Reading the interface between a minibinder and a STAS domain

The target is a STAS domain-containing protein from Betaproteobacteria. The binding site lies mostly on its helices, with a few loop residues alongside.

Target sequence: MPITHSINNELCTISISGEISLYTAKLTQEALLELLQSEKKINLDLSEVHEIDSAGIQLLISLKKYAYAKDIALQFHGHSQCVLDVIDLYNIAAELGDPLVLTQR

Starting binder, a 92-residue minibinder: MSKKRRKRLKKLKKLMLKIISKASDNDSDLAELKKLIDEADDPEEFEKLARFLFSMFLEILAEKDFDDESIEFNEKLDKLKEKVRELLEEEQ

Computed backbone of the complex, before any changes:
């Protein structure tokens, strides 16, 4: 499960590709928390996430809670269809939906 | 609703009650949730209740580390999710 990041004009964009699931969630969390500690404004790009389960959703909610507690501006962007489907099934759009994602461009 | 679909709904209710009992420290909370589950007589009502409970459980889990207990609970949630999806897909 690859994680990449780039910084452009004070914004750190983190991209996760592949699977966010029970098998990868702890390592993914550890890597993302390190990046969140070094930056104050972060976009997490979910457009290349092709599989996610309840552990992946737990991870995303925990990141948002962590960022809030640390005054880090964390936003989720580019939700893939599989992520949107799981968010809808688990009824957590208020926590993980980005308002701009719901307005198709 | 077919007999096969009704039997599957009954099994799903039992699975949901098992998950709730592991997440709840309070018997009165379990009794209230059991009543709501028993009263959900069609798949759409059950699905709405299941989605509400999924979101509640995930919010609780998000406060915890990924330990063996959390992993086991996640596995049960994913199993319940797949069974709910199967129930809804059989609706013709």
């Amino acid at each position: 499960m690859p994680i990449t990041h780039s910084i452009n004009n004070e914004l750190c964009t983190i991209s996760i590709s592949g699977e966010i699931s029970l098998y990868t969630a702890k390592l993914t969390q550890e890597a993302l928390l390190e990046l969140l500690q070094s930056e104050k404004k972060i976009n997490l790009d979910l457009s290349e996430v092709h599989e996610i389960d309840s552990a992946g959703i737990q991870l995303l909610i925990s990141l948002k809670k962590y960022a809030y507690a640390k005054d880090i501006a964390l936003q989720f962007h580019g939700h893939s269809q599989c992520v949107l489907d799981v968010i809808d099934l688990y009824n957590i759009a208020a926590e993980l939906g980005d308002p701009l994602v719901l307005t198709q461009r | 609703m077919s007999k096969k679909r009704r039997k599957r709904l009954k099994k799903l209710k039992k699975l949901m009650l098992k998950i709730i009992s592991k997440a709840s420290d309070n018997d009165s909370d379990l009794a209230e949730l059991k009543k709501l589950i028993d009263e959900a007589d069609d798949p759409e009502e059950f699905e709405k209740l299941a989605r509400f409970l999924f979101s509640m459980f995930l919010e609780i889990l998000a406060e915890k580390d990924f330990d063996d207990e959390s992993i086991e609970f996640n596995e049960k949630l994913d199993k319940l999710k797949e069974k709910v999806r199967e129930l809804l897909e059989e609706e013709q």

All structures and binding effects described here are computed, and none has been measured.

The binder presents its third and fourth helices and the loop between them. Helix 3 runs past the target's Asp88, Tyr90, Ile61 and Lys65, loop residue Phe66 rests near the target's Ala25, and helix 4 meets the target's Leu22, Ser54 and Leu89. Each mutant is made from the best binder so far, called the reference, and compared with it.

Is the R51Q mutant predicted to bind less or more avidly than the reference? About equally, so the reference stays. In helix 3, Arg51 forms a salt bridge with the target's Asp88. Glutamine gives that up but hydrogen-bonds to the backbone of both Asp88 and Leu89, while binder Ser55 loses a backbone bond to the target's Tyr90. The positive charge seems dispensable.

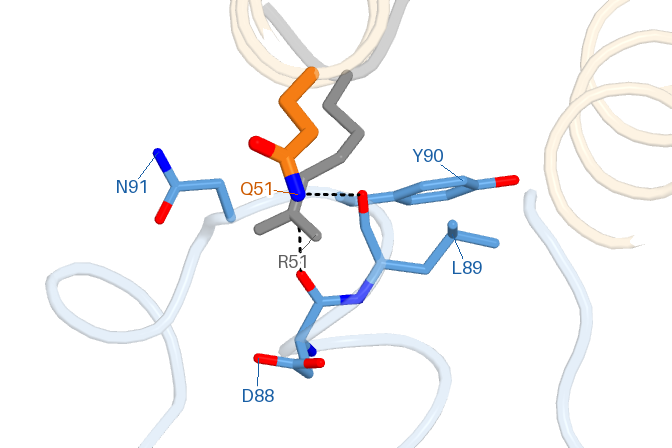
R51Q beside target Asp88, Leu89, Tyr90 and Asn91, with the old side chain gray, the new one orange and target residues blue. Only one of the repeated predictions is pictured each time, with dashes for its possible hydrogen bonds; the discussion ignores those that don't recur across predictions.

Does the binder bind better with F54L/E59I/L61A? No, it is predicted to bind worse. In the reference, these helix 3 residues pack on the target's Tyr90, pair with its Lys65 and lie against its Gln58, respectively. The mutant cannot be placed confidently on the target, and the three changes cannot be judged separately.

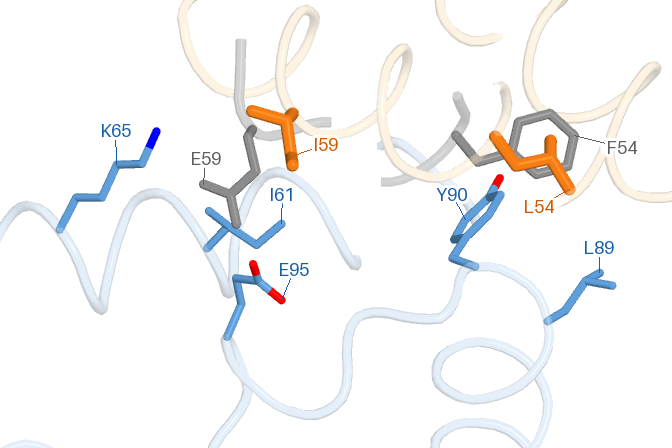
E59I and F54L with target Ile61, Lys65, Leu89, Tyr90 and Glu95.

Does E59K compromise recognition of the target? No, predicted recognition is essentially unaffected, and the mutation is not kept. Binder Glu59 pairs with the target's Lys65 but also sits near the like-charged Glu95. Lysine pairs with Glu95 instead. With opposite charges flanking this position, the reversal probably just exchanges partners.

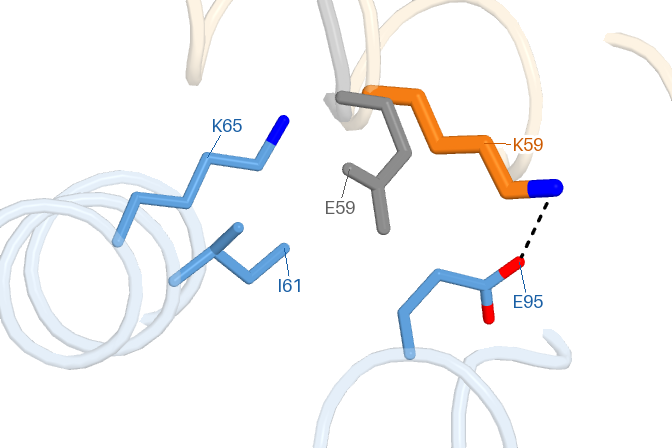
E59K with target Ile61, Lys65 and Glu95.

Is F54L/S70T/V84L expected to bind less or more avidly? More avidly, and it becomes the reference. Leu54 keeps the packing that phenylalanine had on the target's Tyr90, while Thr70 loses serine's hydrogen bond to the target's Gln58. In helix 4, Leu84 reaches the target's Leu89, where valine made no steady contact. This added hydrophobic packing may outweigh the lost polar contacts, including binder Arg51's salt bridge, though no single mutation can be credited.

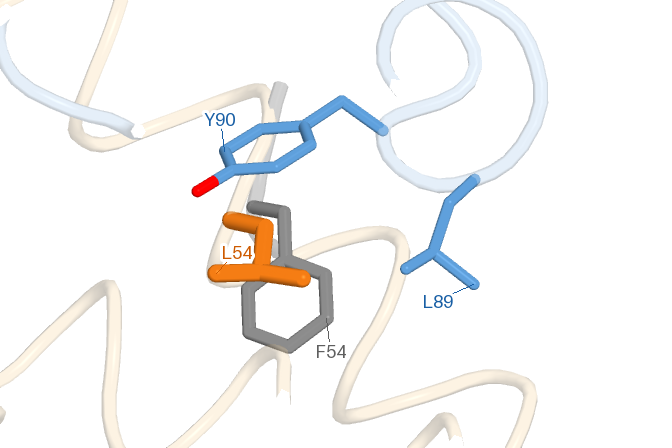
F54L with target Leu89 and Tyr90.

Does L61A/D65G/R85T improve binding? No, the prediction is worse, with no reliable bound structure. Binder Leu61 packs on the target's Gln58, whereas loop residue Asp65 has no steady partner and Arg85 only grazes the target's Val86 and Leu89. Both mutants containing L61A lose ground, which makes the shortened side chain a suspect, but a more flexible loop could also contribute.

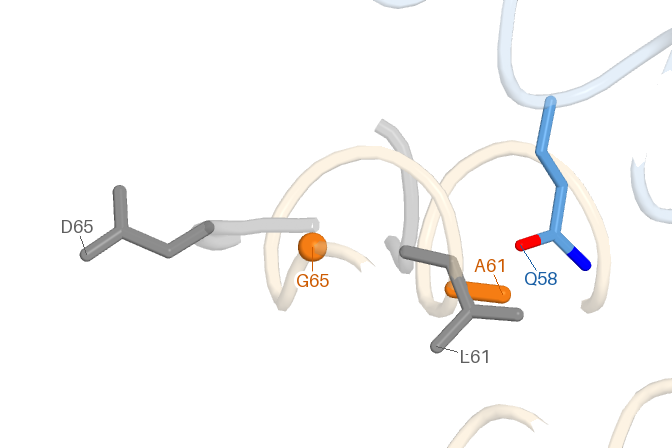
L61A and D65G with target Gln58.

Does F66W compromise recognition? Yes, predicted recognition suffers. The binder's Phe66 lies against the target's Ala25, Gln29 and Gln58. Tryptophan keeps Ala25 but otherwise shifts to Leu22 and Ala55. Binder Leu61 also loses its backbone bond to Gln58, and binder Asn74 its packing on Ser54 and Ala55, suggesting that the larger ring disturbs its neighbours' fit.

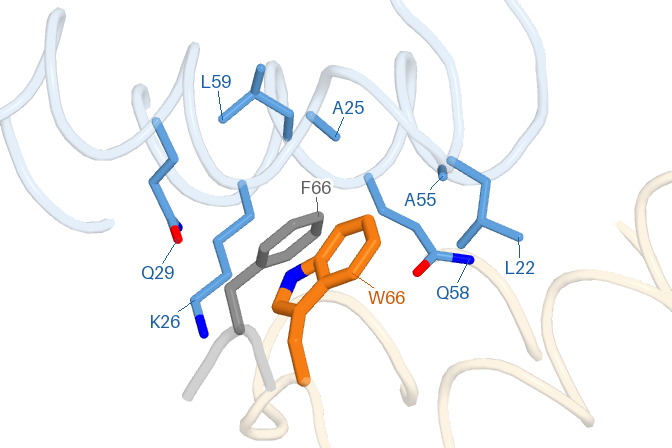
F66W with target Leu22, Ala25, Gln29, Ala55 and Gln58.

Would S55R bind less or more avidly than the reference? About equally in the model, so serine stays. Binder Ser55 hardly reaches the target. Arginine extends from helix 3 to bond with the backbone of the target's Asn91 and pair with its Glu95, but binder Glu59 loses its salt bridge to Lys65. The gains and the loss may cancel.

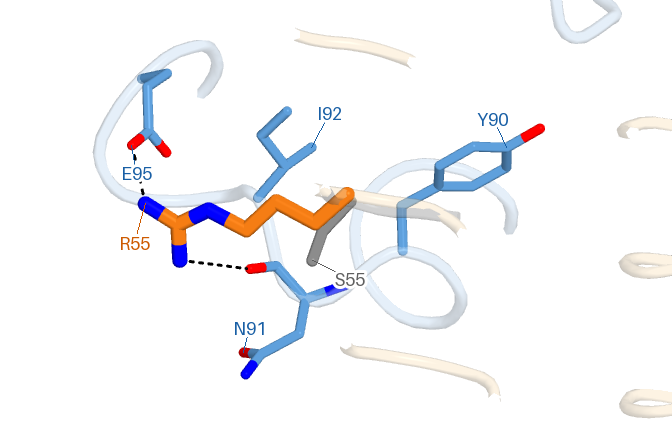
S55R with target Tyr90, Asn91, Ile92 and Glu95.

Does the binder bind better with L84A? No, it is predicted to bind far worse and has no dependable placement. Alanine is too short to reproduce Leu84's packing on the target's Leu89. Since the starting valine managed without that contact, the size of the drop may also reflect lost support within the binder.

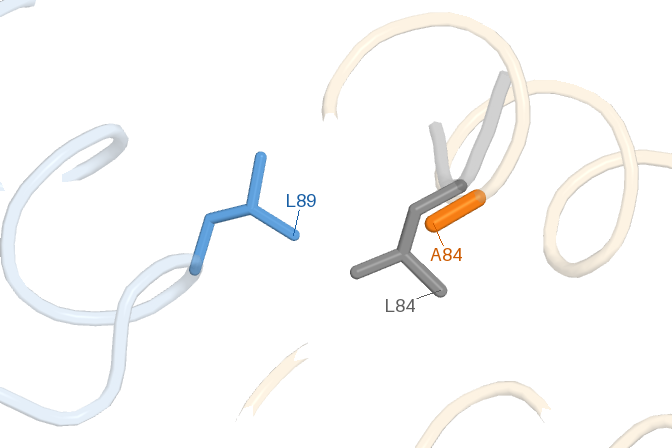
L84A with target Leu89.

Does D78N compromise recognition? No, predicted recognition improves, and this mutant becomes the reference. In helix 4, Asp78 hydrogen-bonds to the target's Ser54 but sits close to the negatively charged Asp53. Asparagine keeps the Ser54 bonds and adds one to Asp53, while binder Asn74 gains a bond to the backbone of Ala55. A neutral amide of the same size apparently turns repulsion into attraction.

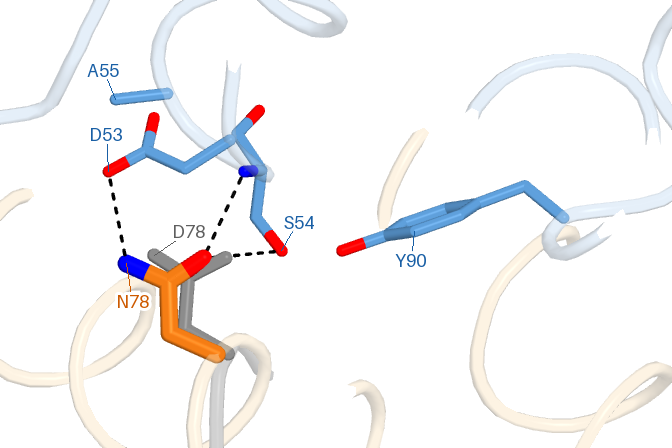
D78N with target Asp53, Ser54, Ala55 and Tyr90.

Is E63D/F66L/L84Q predicted to bind less or more avidly? Far less avidly, and no confident complex emerges. The mutations shorten the binder's acidic partner for the target's Lys65, remove the loop's aromatic ring from the patch around the target's Ala25, and put a polar group where leucine met the target's Leu89. Any of these could be costly.

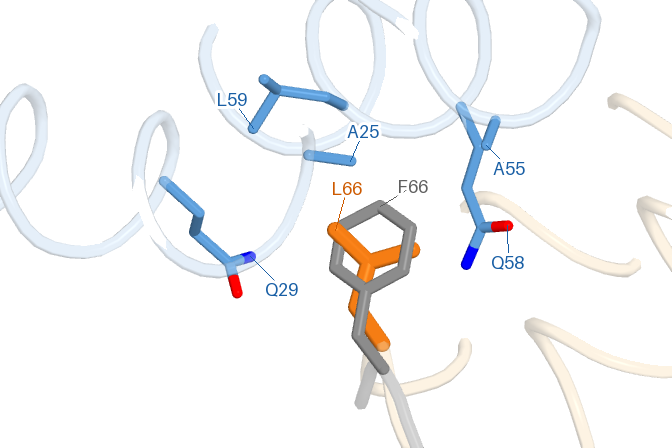
F66L with target Ala25, Gln29, Ala55, Gln58 and Leu59.

Does L58F/F66Y/I71Q improve binding? No, predicted binding is far worse, and the binder's position is uncertain. Binder Leu58 fits among the target's Ser54, Ile57, Gln58 and Tyr90, where a ring may be too bulky. Tyrosine adds a hydroxyl to the loop's ring, and glutamine replaces an isoleucine that rested on the target's Leu22. Crowding and misplaced polarity are both plausible, but remain unseparated.

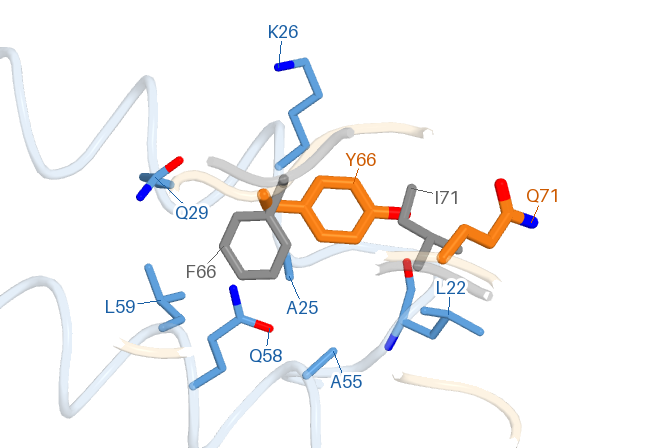
F66Y and I71Q, laid onto the reference's pose, with target Leu22, Ala25, Gln29, Gln58 and Leu59.

Does R51W/S55V/L84I compromise recognition? Yes, severely in the prediction, which yields no trustworthy arrangement. Tryptophan is unlikely to reproduce Arg51's bonds to the backbone of the target's Asp88 and Leu89. Valine replaces a serine with little contact, and isoleucine reshapes the side chain facing the target's Leu89. Both are branched near the backbone and suit helices less than leucine does, but the cause is unresolved.

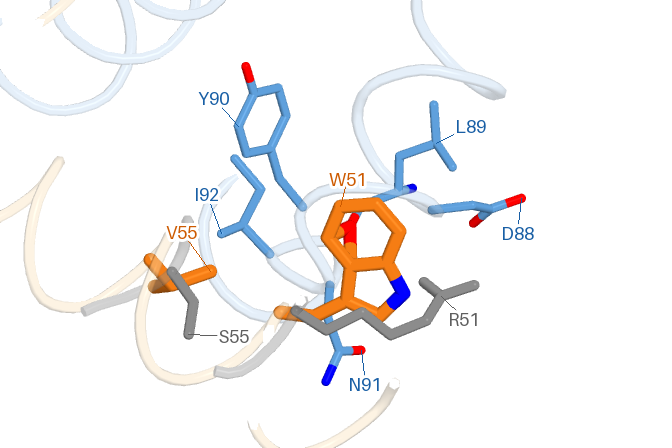
R51W and S55V with target Asp88, Leu89, Tyr90, Asn91 and Ile92.

Is A62Q expected to bind less or more avidly? Less avidly. Near the end of helix 3, Ala62 packs on the target's Ile61 and Lys65, and glutamine retains only Ile61. Contacts shift along the helix, with binder Leu58 leaving the target's Ser54 for Ile61 and Ile92. A small residue probably lets this helix settle better.

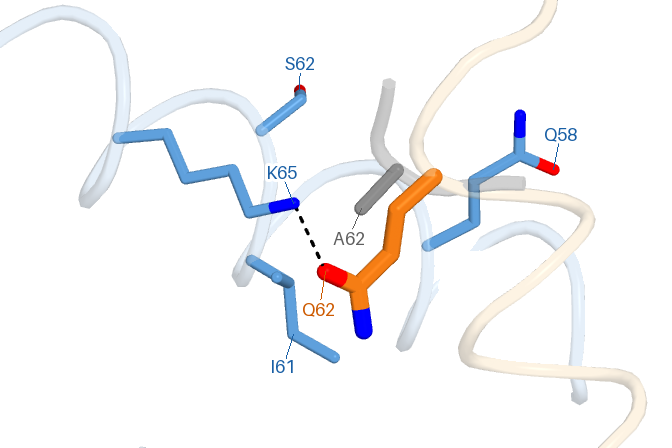
A62Q with target Gln58, Ile61, Ser62 and Lys65.

Does the binder bind better with L77V? No, the modelled binding is worse. In helix 4, Leu77 only brushes the target's Ser54 and Tyr90. Valine does pack on Ser54, but binder Leu58 loses contact with the target's Gln58, and binder Arg85 with its Leu89. Leucine may matter chiefly for holding the binder's helices in place.

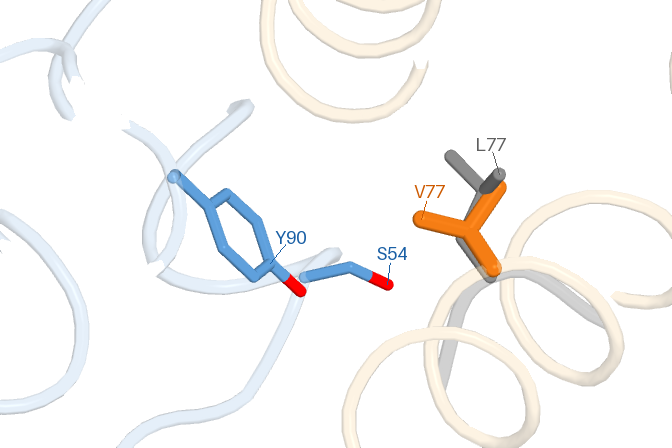
L77V with target Ser54 and Tyr90.

Does K81S compromise recognition? No, predicted recognition improves greatly, making this the new reference. In helix 4, Lys81 lies against the target's Leu89 and Tyr90. Serine still touches Tyr90 and hydrogen-bonds to it, while binder Asn74 gains contact with the target's Leu22. Removing a long, charged side chain from these largely nonpolar surroundings may allow a closer fit.

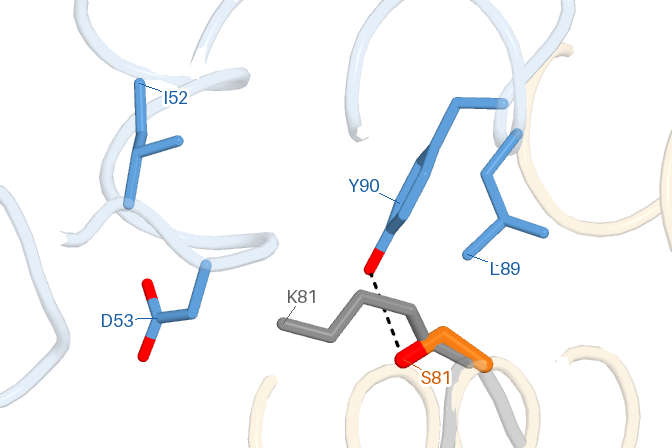
K81S with target Ile52, Asp53, Leu89 and Tyr90.

Is L88H predicted to bind less or more avidly? Less avidly. Late in helix 4, Leu88 makes only glancing contact with the target's Leu89, and histidine makes no steady contact at all. Binder Arg51 gains packing on the target's Asn91. These small differences do little to explain the decline.

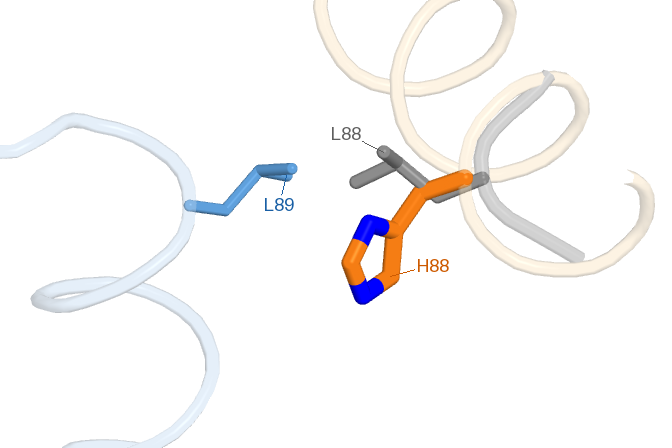
L88H with target Leu89.

Does L58V improve binding? Yes, it is predicted to bind better and becomes the reference. Binder Leu58 touches the target's Ser54, Ile57, Gln58 and Tyr90. Valine keeps Ile57 and Tyr90 and trades the polar neighbours for Ile61, while binder Leu77 now packs on Ser54. A compact hydrophobic group seems to suit this patch, consistent with the poor showing of the mutant containing L58F.

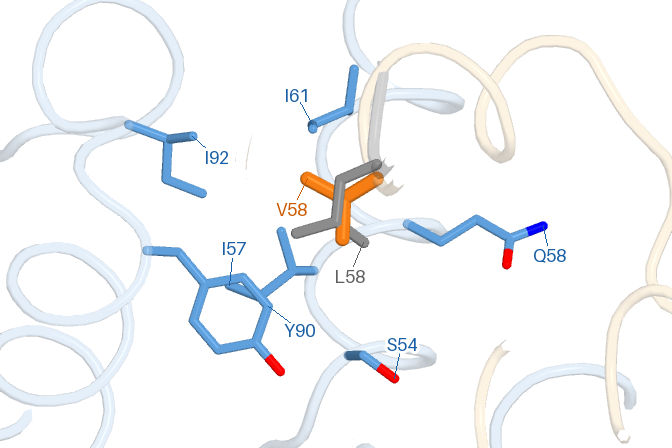
L58V with target Ser54, Ile57, Gln58, Ile61 and Tyr90.

Does S55L/E75M/N78K compromise recognition? Yes, predicted recognition is compromised. Leu55 gains packing on the target's Ile92, and Met75 touches the target's Leu22 as glutamate did. Lys78 forms a salt bridge with the target's Asp53 but loses asparagine's hydrogen bonds to Ser54. Those bonds may be worth more than the charge pair, although the other mutations could share the blame.

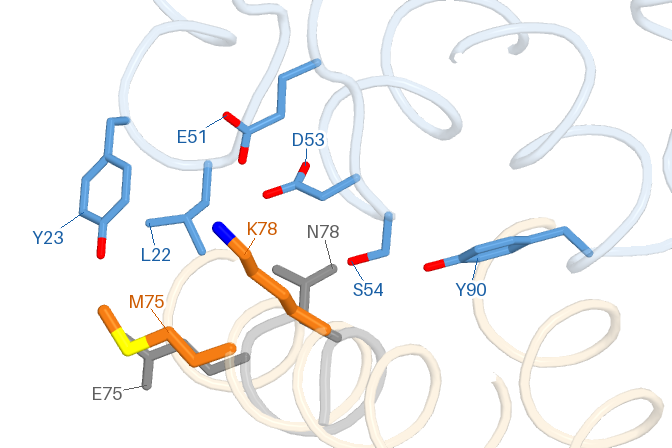
N78K and E75M with target Leu22, Asp53, Ser54 and Tyr90.

Would T70D bind less or more avidly than the reference? About equally by prediction, so threonine stays. Early in helix 4, Thr70 scarcely meets the target's Gln58, and aspartate finds no steady partner. Binder Val58 and Ala62 gain packing on Gln58, while binder Leu61 and Asn74 lose backbone hydrogen bonds to the target. The position appears peripheral.

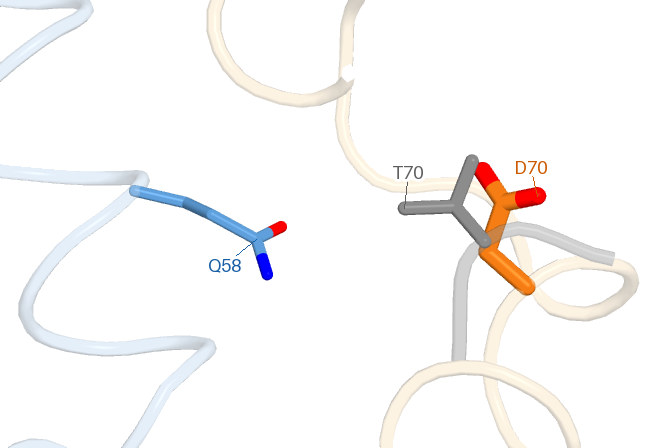
T70D with target Gln58.

The best design overall is therefore the reference established by L58V, carrying F54L/L58V/S70T/D78N/K81S/V84L. It is predicted to bind far better than the starting design, with a confidently modelled interface.

Final sequence: MSKKRRKRLKKLKKLMLKIISKASDNDSDLAELKKLIDEADDPEEFEKLARFLLSMFVEILAEKDFDDETIEFNEKLNKLSEKLRELLEEEQ

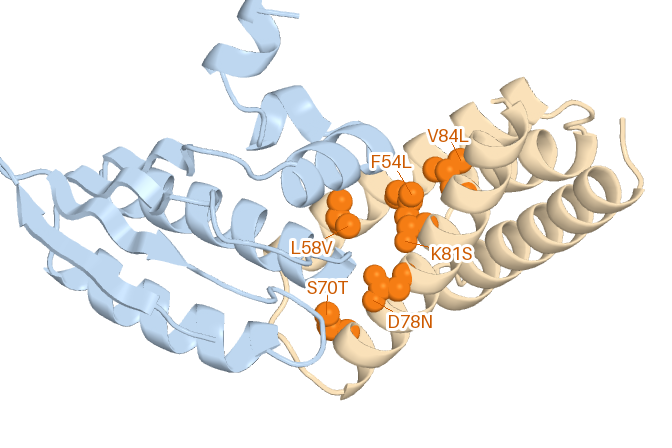
The whole final complex, with the target pale blue, the binder pale orange and the side chains that differ from the start as orange spheres.

For this target, the predictions favor well-fitted hydrophobic side chains: valine at binder position 58 against the target's Ile57, Ile61 and Tyr90, leucine at 84 against its Leu89, and phenylalanine at 66 on the patch around its Ala25 and Leu59. They favor small residues at binder positions 62 and 81, with alanine facing the target's Ile61 and serine facing its Tyr90. The target's Asp53 and Ser54 are best served by a neutral amide at binder position 78, with Asn74 bonding nearby. Binder Leu54, Leu61 and Ile71 add packing, though their individual worth is untested.

The predictions argue against an acid at binder position 78, lysine at 81, extra bulk at 62 or 66, and trimming Leu77 or Leu84. Even the lightly engaged Leu88 fares better than histidine. Changes of charge at binder positions 51, 55, 59 and 70 make little predicted difference, so fit and well-placed hydrogen bonds appear to matter more here than added salt bridges.